# Reshaping a minibinder for a Borreliella helicase-like domain

The starting design is a 93-residue minibinder with four helices. Its first helix lies against a helical, partly hydrophobic surface of the target, a DnaB-like helicase N-terminal domain-containing protein from Borreliella. Its second meets the edge of that surface and an adjoining loop, which the other helices also touch.

Target sequence: MQIAVNNKNIGKKYILSNRDSENIVIGSLLNNTAQIEKVLLYLSPEDFDFDVNRKIFSCMVNLHQKGVSIDPIIVLDALVKNNKSNRPFFDFEVREYVDTISTYATVDTVVETHCNIIRDCSMRRTVIGMVDDIARLATDGSVGLETLFDNVQNRVNLIEN

Starting binder: SDARIFLLGYAELRAQHPPDDSGLSPEEREEQARMRRIPAIEYRIAQGGDSIDPDELARLRAEYAALVPDKSDAEVDEAIADVRRELREWLRQ

The predicted pose of the binder on its target:
């Protein structure tokens, strides 16, 4: 069974980022845009680690918030029109990306699983960022220990909420 | 910017999903190859950065301009300059 062979390596390799899961969620939204409200229960644009996926999702969210239809043609047009580029084949690249990512689409019940994977990766990246910030504060001689420990506690509280 | 985001995203995705020319007519294959040549040139220029051989850059610039005949020389030069600046910074990670 293929699943059992890869579980250990997949988990370790993709702890902080998972492009396949991001592509699956974006592709599934492009094929069934009604899912946007469900996906928004799990994800915000910042949860996507890959810039292009973050840009596409952010575009969908913006259109959804304005009450504009988010079908694939409208999303593609918004991506091309709102973000002018001097590159002569920009439209072609955007269209090819969207077409390719759409082949990642899967059934609605599996999409939720990938949302959780993306969210988990995003939360782990946030924790690593907080560790870096704490290390920076701990090495700053102008920061007293009480202030340092208060900062650590506040960051932990933000994660728990 | 958007130019960097989609060029790099496209290049990365294409590396994972090389083009599948099966089922394409010879004319379709040629057209797709031509359209994909632009990102390939842009990526080569980005990888070379300041180290790219000036003769190679001139040949690539000439090929690039031929692929987009509706763009002025100034527009082509600006696009190439953007590619060199923005993509080089990203690729140096």
């Amino acid at each position: 069974m293929q699943i059992a062979v890869n579980n250990k390596n997949i988990g370790k390799k993709y702890i902080l980022s998972n492009r396949d899961s991001e592509n699956i969620v974006i592709g599934s939204l492009l094929n069934n845009t009604a899912q946007i409200e469900k996906v928004l229960l799990y994800l915000s644009p910042e949860d996507f680690d890959f810039d292009v996926n973050r840009k596409i999702f952010s575009c969908m969210v913006n259109l959804h918030q304005k009450g504009v239809s988010i079908d694939p043609i409208i999303v593609l047009d918004a991506l091309v029109k709102n973000n002018k580029s001097n590159r002569p084949f920009f439209d072609f690249e955007v269209r090819e990306y969207v077409d390719t990512i759409s082949t990642y689409a899967t059934v609605d019940t599996v999409v939720e699983t990938h949302c959780n994977i993306i969210r988990d990766c995003s939360m782990r990246r946030t924790v690593i960022g907080m560790v870096d910030d704490i290390a920076r504060l701990a090495t700053d001689g102008s920061v007293g220990l009480e202030t340092l420990f208060d900062n650590v506690q506040n960051r932990v509280n933000l994660i728990e909420n | 910017s958007d130019a960097r985001i989609f060029l790099l995203g496209y290049a990365e995705l294409r590396a994972q999903h090389p083009p599948d020319d099966s089922g394409l007519s010879p004319e379709e294959r040629e057209e797709q190859a031509r359209m994909r040549r632009i990102p390939a040139i842009e990526y080569r220029i980005a990888q070379g950065g300041d180290s790219i051989d000036p003769d190679e850059l001139a040949r690539l610039r000439a090929e690039y301009a031929a692929l987009v005949p509706d763009k002025s020389d100034a527009e082509v030069d600006e696009a190439i300059a953007d590619v060199r600046r923005e993509l080089r910074e990203w690729l140096r990670q």

All structures and binding outcomes here are computed, not measured. Each trial makes replacements in the parent, the best design so far.

## L13A and K71R

Do L13A and K71R make a better, worse or equivalent binder? A worse one, by prediction, with no reliable pose. Binder Leu13 rests on target Tyr97, Thr100 and Ile101, while Lys71 only grazes the target's Pro88. Alanine covers much less surface than leucine, making it the likelier culprit.

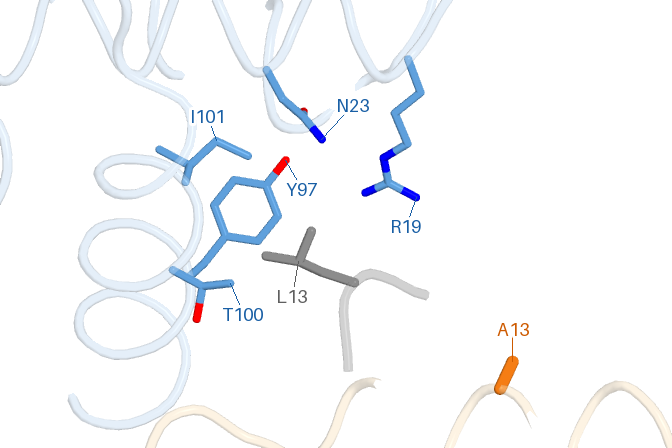
L13A laid onto the parent's pose, with the old side chain gray, the new one orange, and target residues including Tyr97, Thr100 and Ile101 blue. Only one of the repeated predictions is pictured each time, with dashes for its possible hydrogen bonds; the text counts only contacts that most of the models share.

## G9E and L67A

Does the binder attach better after G9E and L67A? No, it is predicted to attach less well, and its placement becomes uncertain. Binder Gly9 lies near target Arg19, Val52 and Tyr97, where glutamate may be too bulky or too polar. L67A shortens a side chain that just brushes target Phe89.

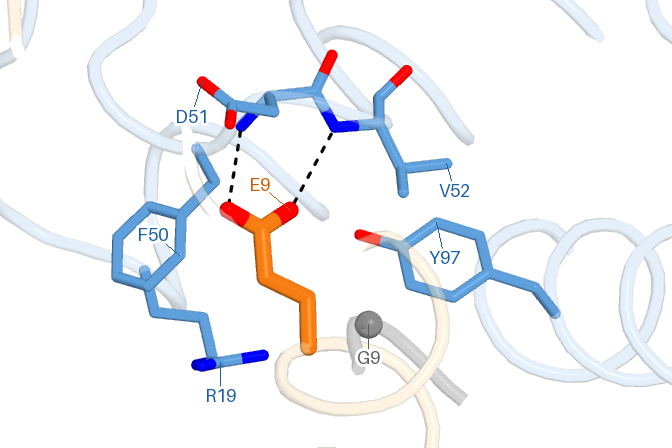
G9E beside target Arg19, Asp51, Val52 and Tyr97.

## D2E, Q32E and M35Y

How do D2E, Q32E and M35Y affect the favorability of binding? It goes down in the prediction, leaving no convincing pose. Binder Asp2 pairs with target Lys55, and Met35 lies against the target's Phe89 and Phe92. Larger side chains may disturb either fit, while Q32E puts negative charge near target Glu96.

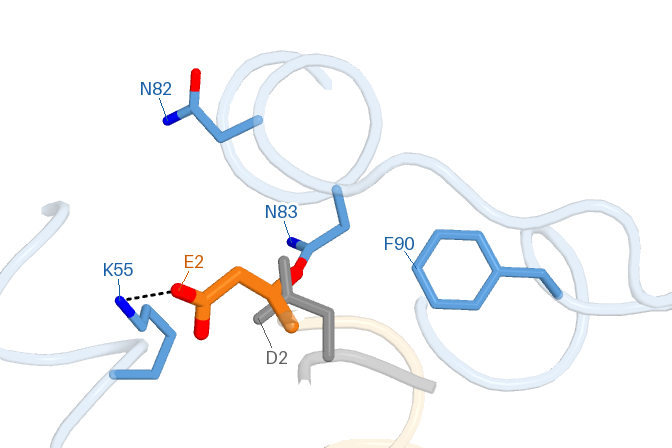
D2E near target Lys55 and Asn83.

## I38S and K71R

What do I38S and K71R do to the strength of the complex? They are predicted to weaken it, and no dependable pose emerges. Binder Ile38 offers target Phe89 a hydrophobic surface that small, polar serine probably cannot match. K71R keeps its charge but cannot be cleared of blame.

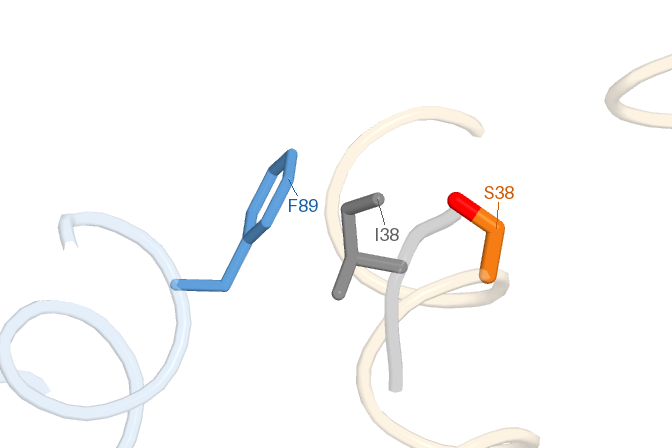
I38S next to target Phe89.

## R36M and E78D

Is the binder better, worse or equivalent with R36M and E78D? Worse, as modelled, with its position unresolved. Binder Arg36 leans on target Phe92 and forms a salt bridge with target Glu96, which neutral methionine cannot do. Binder Glu78 hardly reaches target Asn86, so shortening it probably matters less.

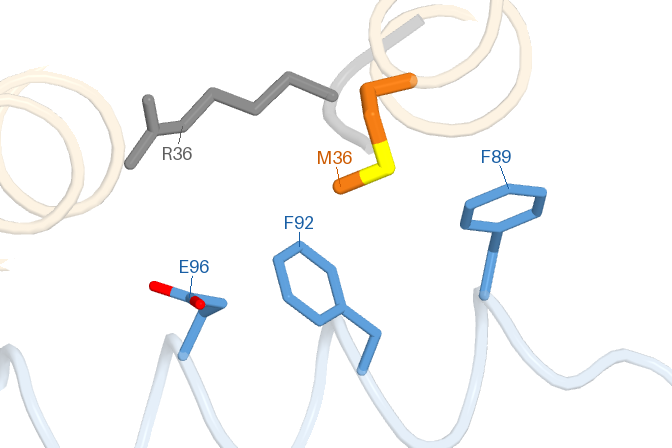
R36M among target Phe89, Phe92 and Glu96.

## F6Y and E42I

Do F6Y and E42I help the binder attach? No, predicted attachment is poorer, without a trustworthy pose. Binder Phe6 nestles among target Val52, Leu79, Phe90 and Val94, where burying a hydroxyl could be costly. E42I also gives up a salt bridge to target Arg87.

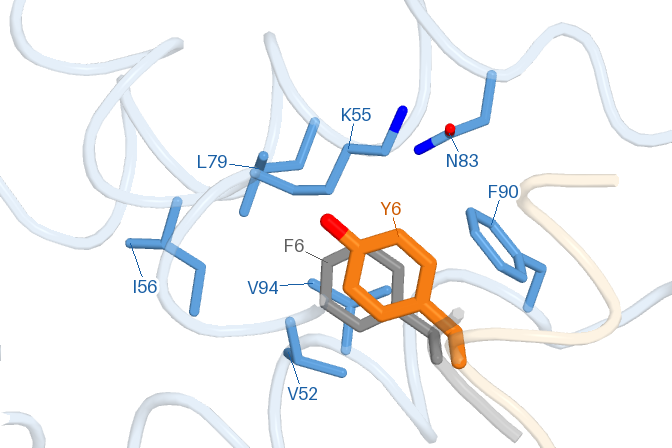
F6Y among target Val52, Leu79, Phe90 and Val94.

## R36L and P39A

Does binding become more or less favorable with R36L and P39A? Less, according to the prediction, which settles on no clear pose. Leucine cannot preserve the charge pairing with target Glu96. P39A alters a contact with target Glu93 at the same time, so either could contribute.

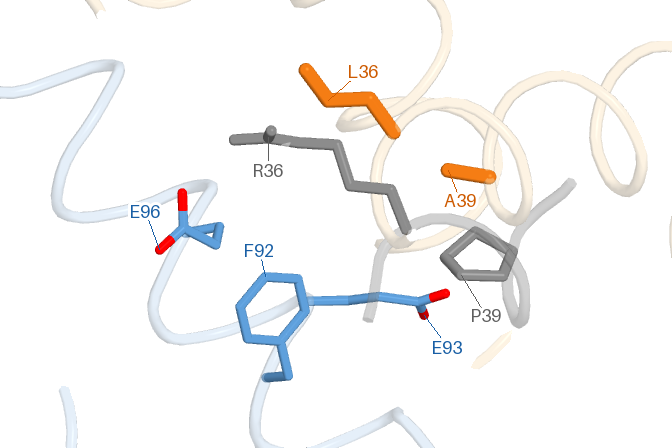
R36L and P39A beside target Phe92, Glu93 and Glu96.

## F6D, L13E and H17R

How does the complex fare with F6D, L13E and H17R? It is predicted to weaken, and the pose is uncertain. Binder Phe6 and Leu13 both cover largely nonpolar surface, where acids would probably pay heavily for shedding water. H17R also replaces a hydrogen-bond partner of target Tyr104.

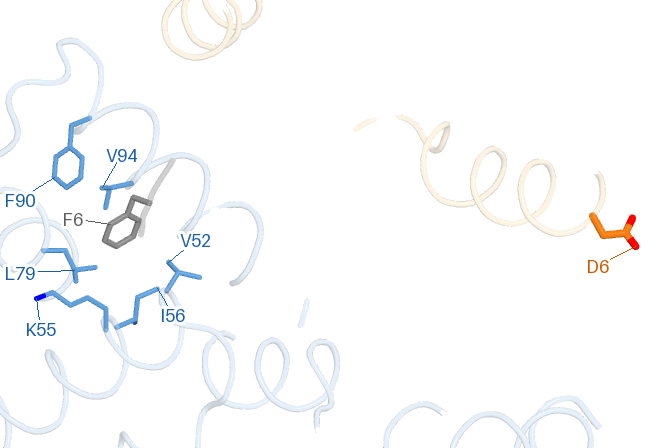
F6D laid onto the parent's pose, near target Val52, Phe90 and Val94.

## F6L, R14M and E78A

Better, worse or equivalent: where do F6L, R14M and E78A leave the binder? Computationally worse, with no secure placement. Leucine may underfill the hollow that binder Phe6 occupies. Methionine cannot reproduce binder Arg14's salt bridge to target Glu96 and is unlikely to keep its hydrogen bond to target Thr100. E78A affects only a marginal contact.

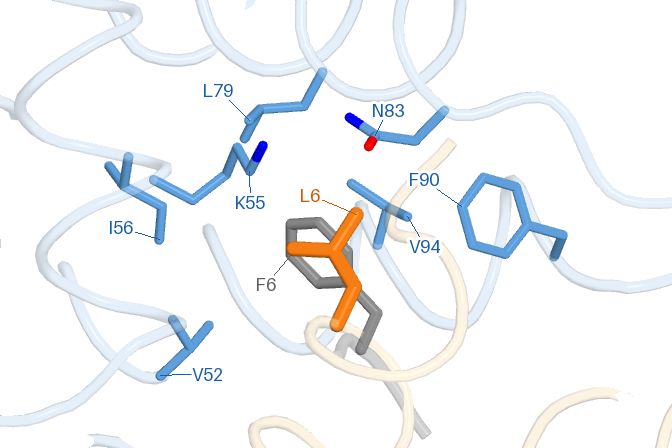
F6L surrounded by target Val52, Leu79, Phe90 and Val94.

## R4Y, R36V and D82A

Is attachment better after R4Y, R36V and D82A? No, it is expected to be worse, and no reliable pose appears. Binder Arg4 has no steady partner, but R36V removes the charge facing target Glu96, and D82A removes a group that hydrogen-bonds to target Asn86. The starting design remains the parent.

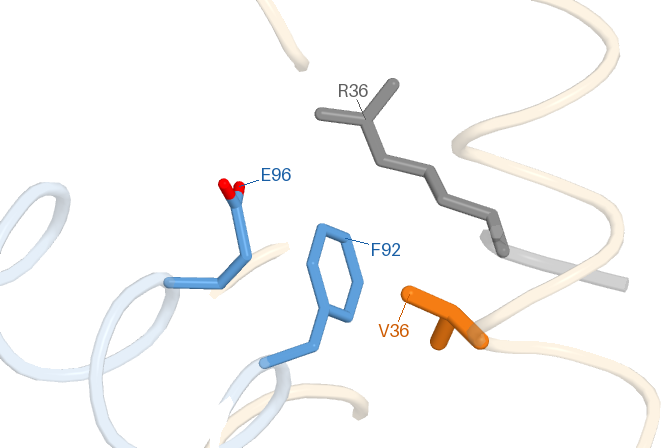
R36V near target Phe92 and Glu96.

## A3S, Q32N and P39N

What happens to the favorability of binding with A3S, Q32N and P39N? It rises sharply in the prediction, and all three are carried forward.

Binder Ala3 only skims the target loop. Serine, still small but bearing a hydroxyl, hydrogen-bonds to target Ser85, makes a backbone hydrogen bond with target Arg87 and touches target Phe90. Binder Asn32 rests on target Phe92, where glutamine merely approached target Glu96, and binder Asn39 keeps the contact with target Glu93. Binder Leu7 also gains a backbone hydrogen bond with that glutamate. Better anchoring of the loop is a plausible explanation, though no replacement is tested alone.

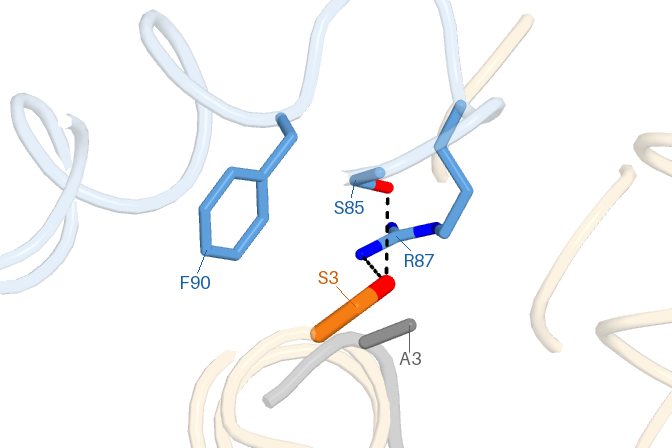
A3S beside target Ser85, Arg87 and Phe90.

## I5V and E42M

Do I5V and E42M strengthen or weaken the complex? They greatly weaken it, as modelled. Binder Val5 retains isoleucine's contacts with target Asp51 and Val52 and adds target Lys55. Binder Met42, however, trades glutamate's salt bridge with target Arg87 for contact with target Pro88, and binder Leu7 loses its backbone hydrogen bond. The missing charge may loosen the hold on the loop.

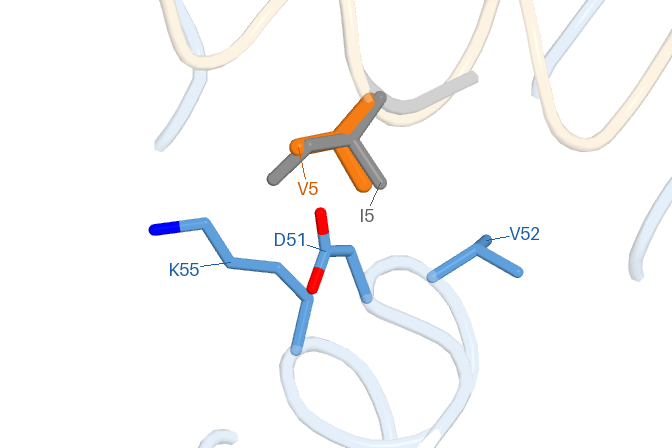
I5V against target Asp51, Val52 and Lys55.

## G9A and M35K

Do G9A and M35K yield a better, worse or equivalent binder? A better one, by prediction, and it becomes the parent. The methyl of binder Ala9 meets target Val52 and Tyr97, perhaps filling a gap left by glycine. Binder Lys35, like methionine, lays its long chain against target Phe89 and Phe92, although its charge comes near target Arg95. Either replacement could be responsible.

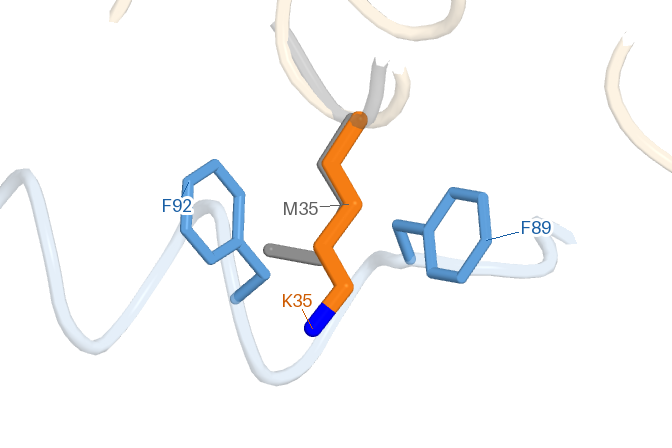
M35K alongside target Phe89 and Phe92.

## A79H and W90Y

Does the binder attach better with A79H and W90Y? No, predicted attachment is about as before, so neither is kept. Binder His79 rests on target Arg87, which alanine scarcely reached, and binder Tyr90 hydrogen-bonds to target Asp51, where tryptophan had no steady contact. Losses may offset these gains: binder Ser3 drops its backbone hydrogen bond, and Leu13 loses the target's Ile101 and Tyr104.

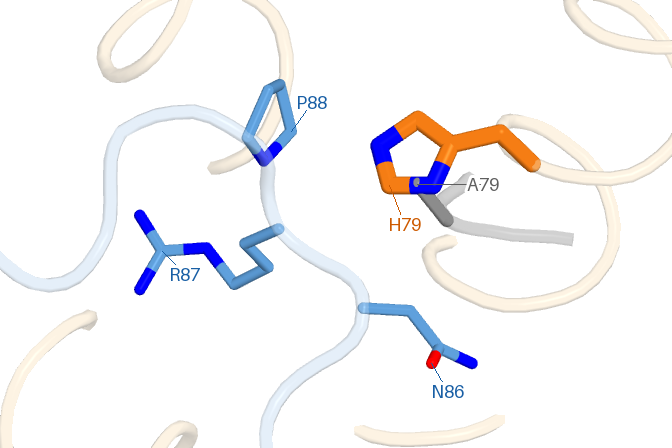
A79H near target Asn86, Arg87 and Pro88.

## R4I and A79H

How do R4I and A79H change the favorability of binding? It is computed to go up, and both join the parent. Here binder His79 turns alanine's glancing contacts into packing against target Asn86 and Pro88, with a hydrogen bond to the former's backbone. Binder Gln47 and Leu87 also pick up target Gln2 and Val5, respectively. Neither arginine nor isoleucine at binder position 4 steadily touches the target, so direct contacts do not explain any part R4I plays.

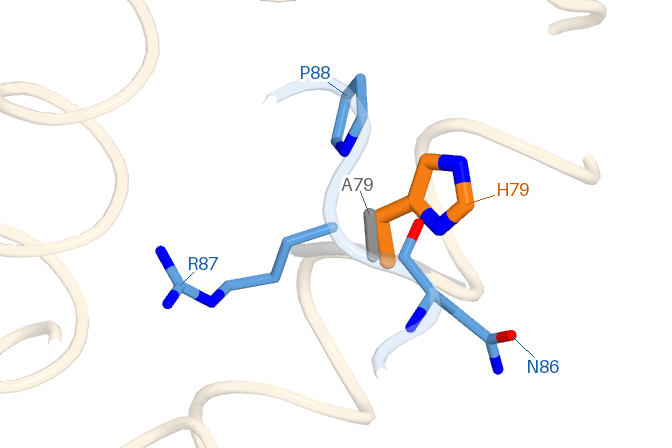
A79H beside target Asn86, Arg87 and Pro88.

## A9N and K35M

What do A9N and K35M do to the strength of the complex? They weaken it in the prediction. Binder Asn9 keeps alanine's contacts and adds a hydrogen bond to target Arg19, while Met35 touches the same target rings as lysine. Yet binder Ser3, Ile5 and Phe6 each lose an interaction, suggesting that the larger asparagine nudges the first helix out of place.

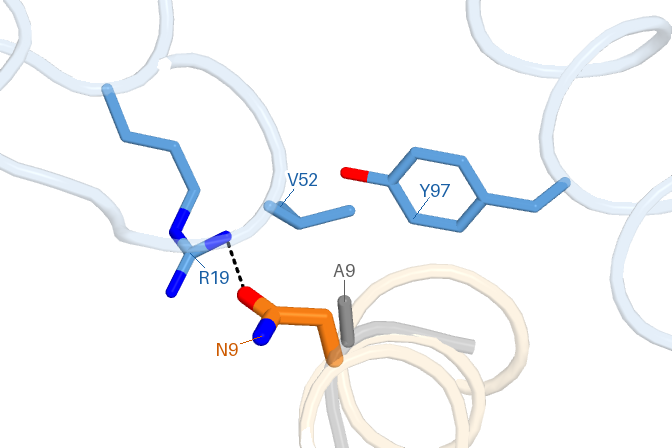
A9N among target Arg19, Val52 and Tyr97.

## R36K and L87W

Is the binder better, worse or equivalent after R36K and L87W? Far worse, as predicted, with no credible pose. Lysine keeps the charge of binder Arg36 but lacks its flat guanidinium group, which may suit target Phe92 and Glu96 better. Tryptophan could also crowd target Val5, which binder Leu87 already touches.

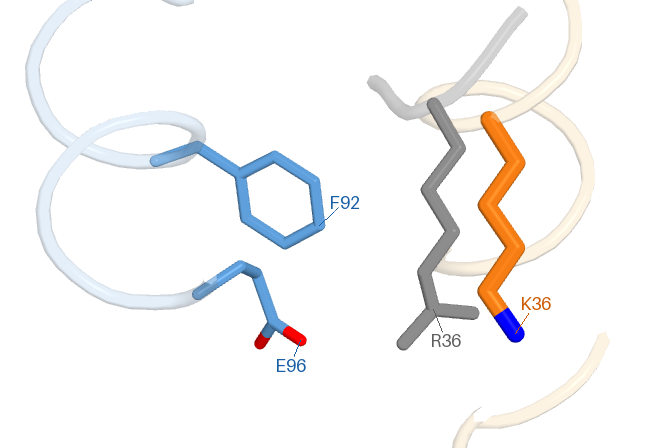
R36K beside target Phe92 and Glu96.

## What this target wants

The best design carries A3S, R4I, G9A, Q32N, M35K, P39N and A79H, and is predicted to bind far better than the start.

Final binder: SDSIIFLLAYAELRAQHPPDDSGLSPEEREENARKRRINAIEYRIAQGGDSIDPDELARLRAEYAALVPDKSDAEVDEHIADVRRELREWLRQ

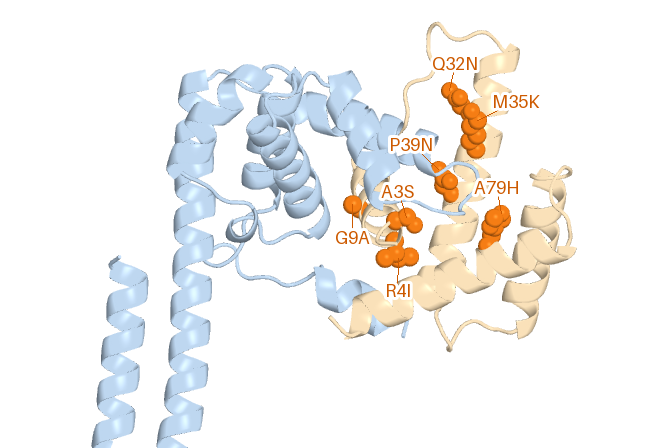
The final complex, with the target pale blue, the binder pale orange and side chains that differ from the start as orange spheres.

Because replacements come in groups, preferences at single positions are inferences. The predictions favor a hydrophobic face on the binder's first helix: Phe6 against the target's Val52, Phe90 and Val94, and Leu13 and a small Ala9 against the target's Tyr97. Around it, they favor salt bridges from binder Arg14 and Arg36 to target Glu96, and from binder Glu42 to target Arg87.

Along the target loop, they favor hydrogen-bonding groups such as binder Ser3, His79 and Asp82. The target's Phe89 and Phe92 appear to want aliphatic cover, supplied by binder Lys35 and Ile38, and the nearby binder positions 32 and 39 accommodate asparagine.

The predictions argue against acids on the hydrophobic face, side chains larger than alanine at binder position 9, and removing the charges that form salt bridges. Every variant that replaces binder Phe6 or Arg36, even conservatively, is predicted to bind less well.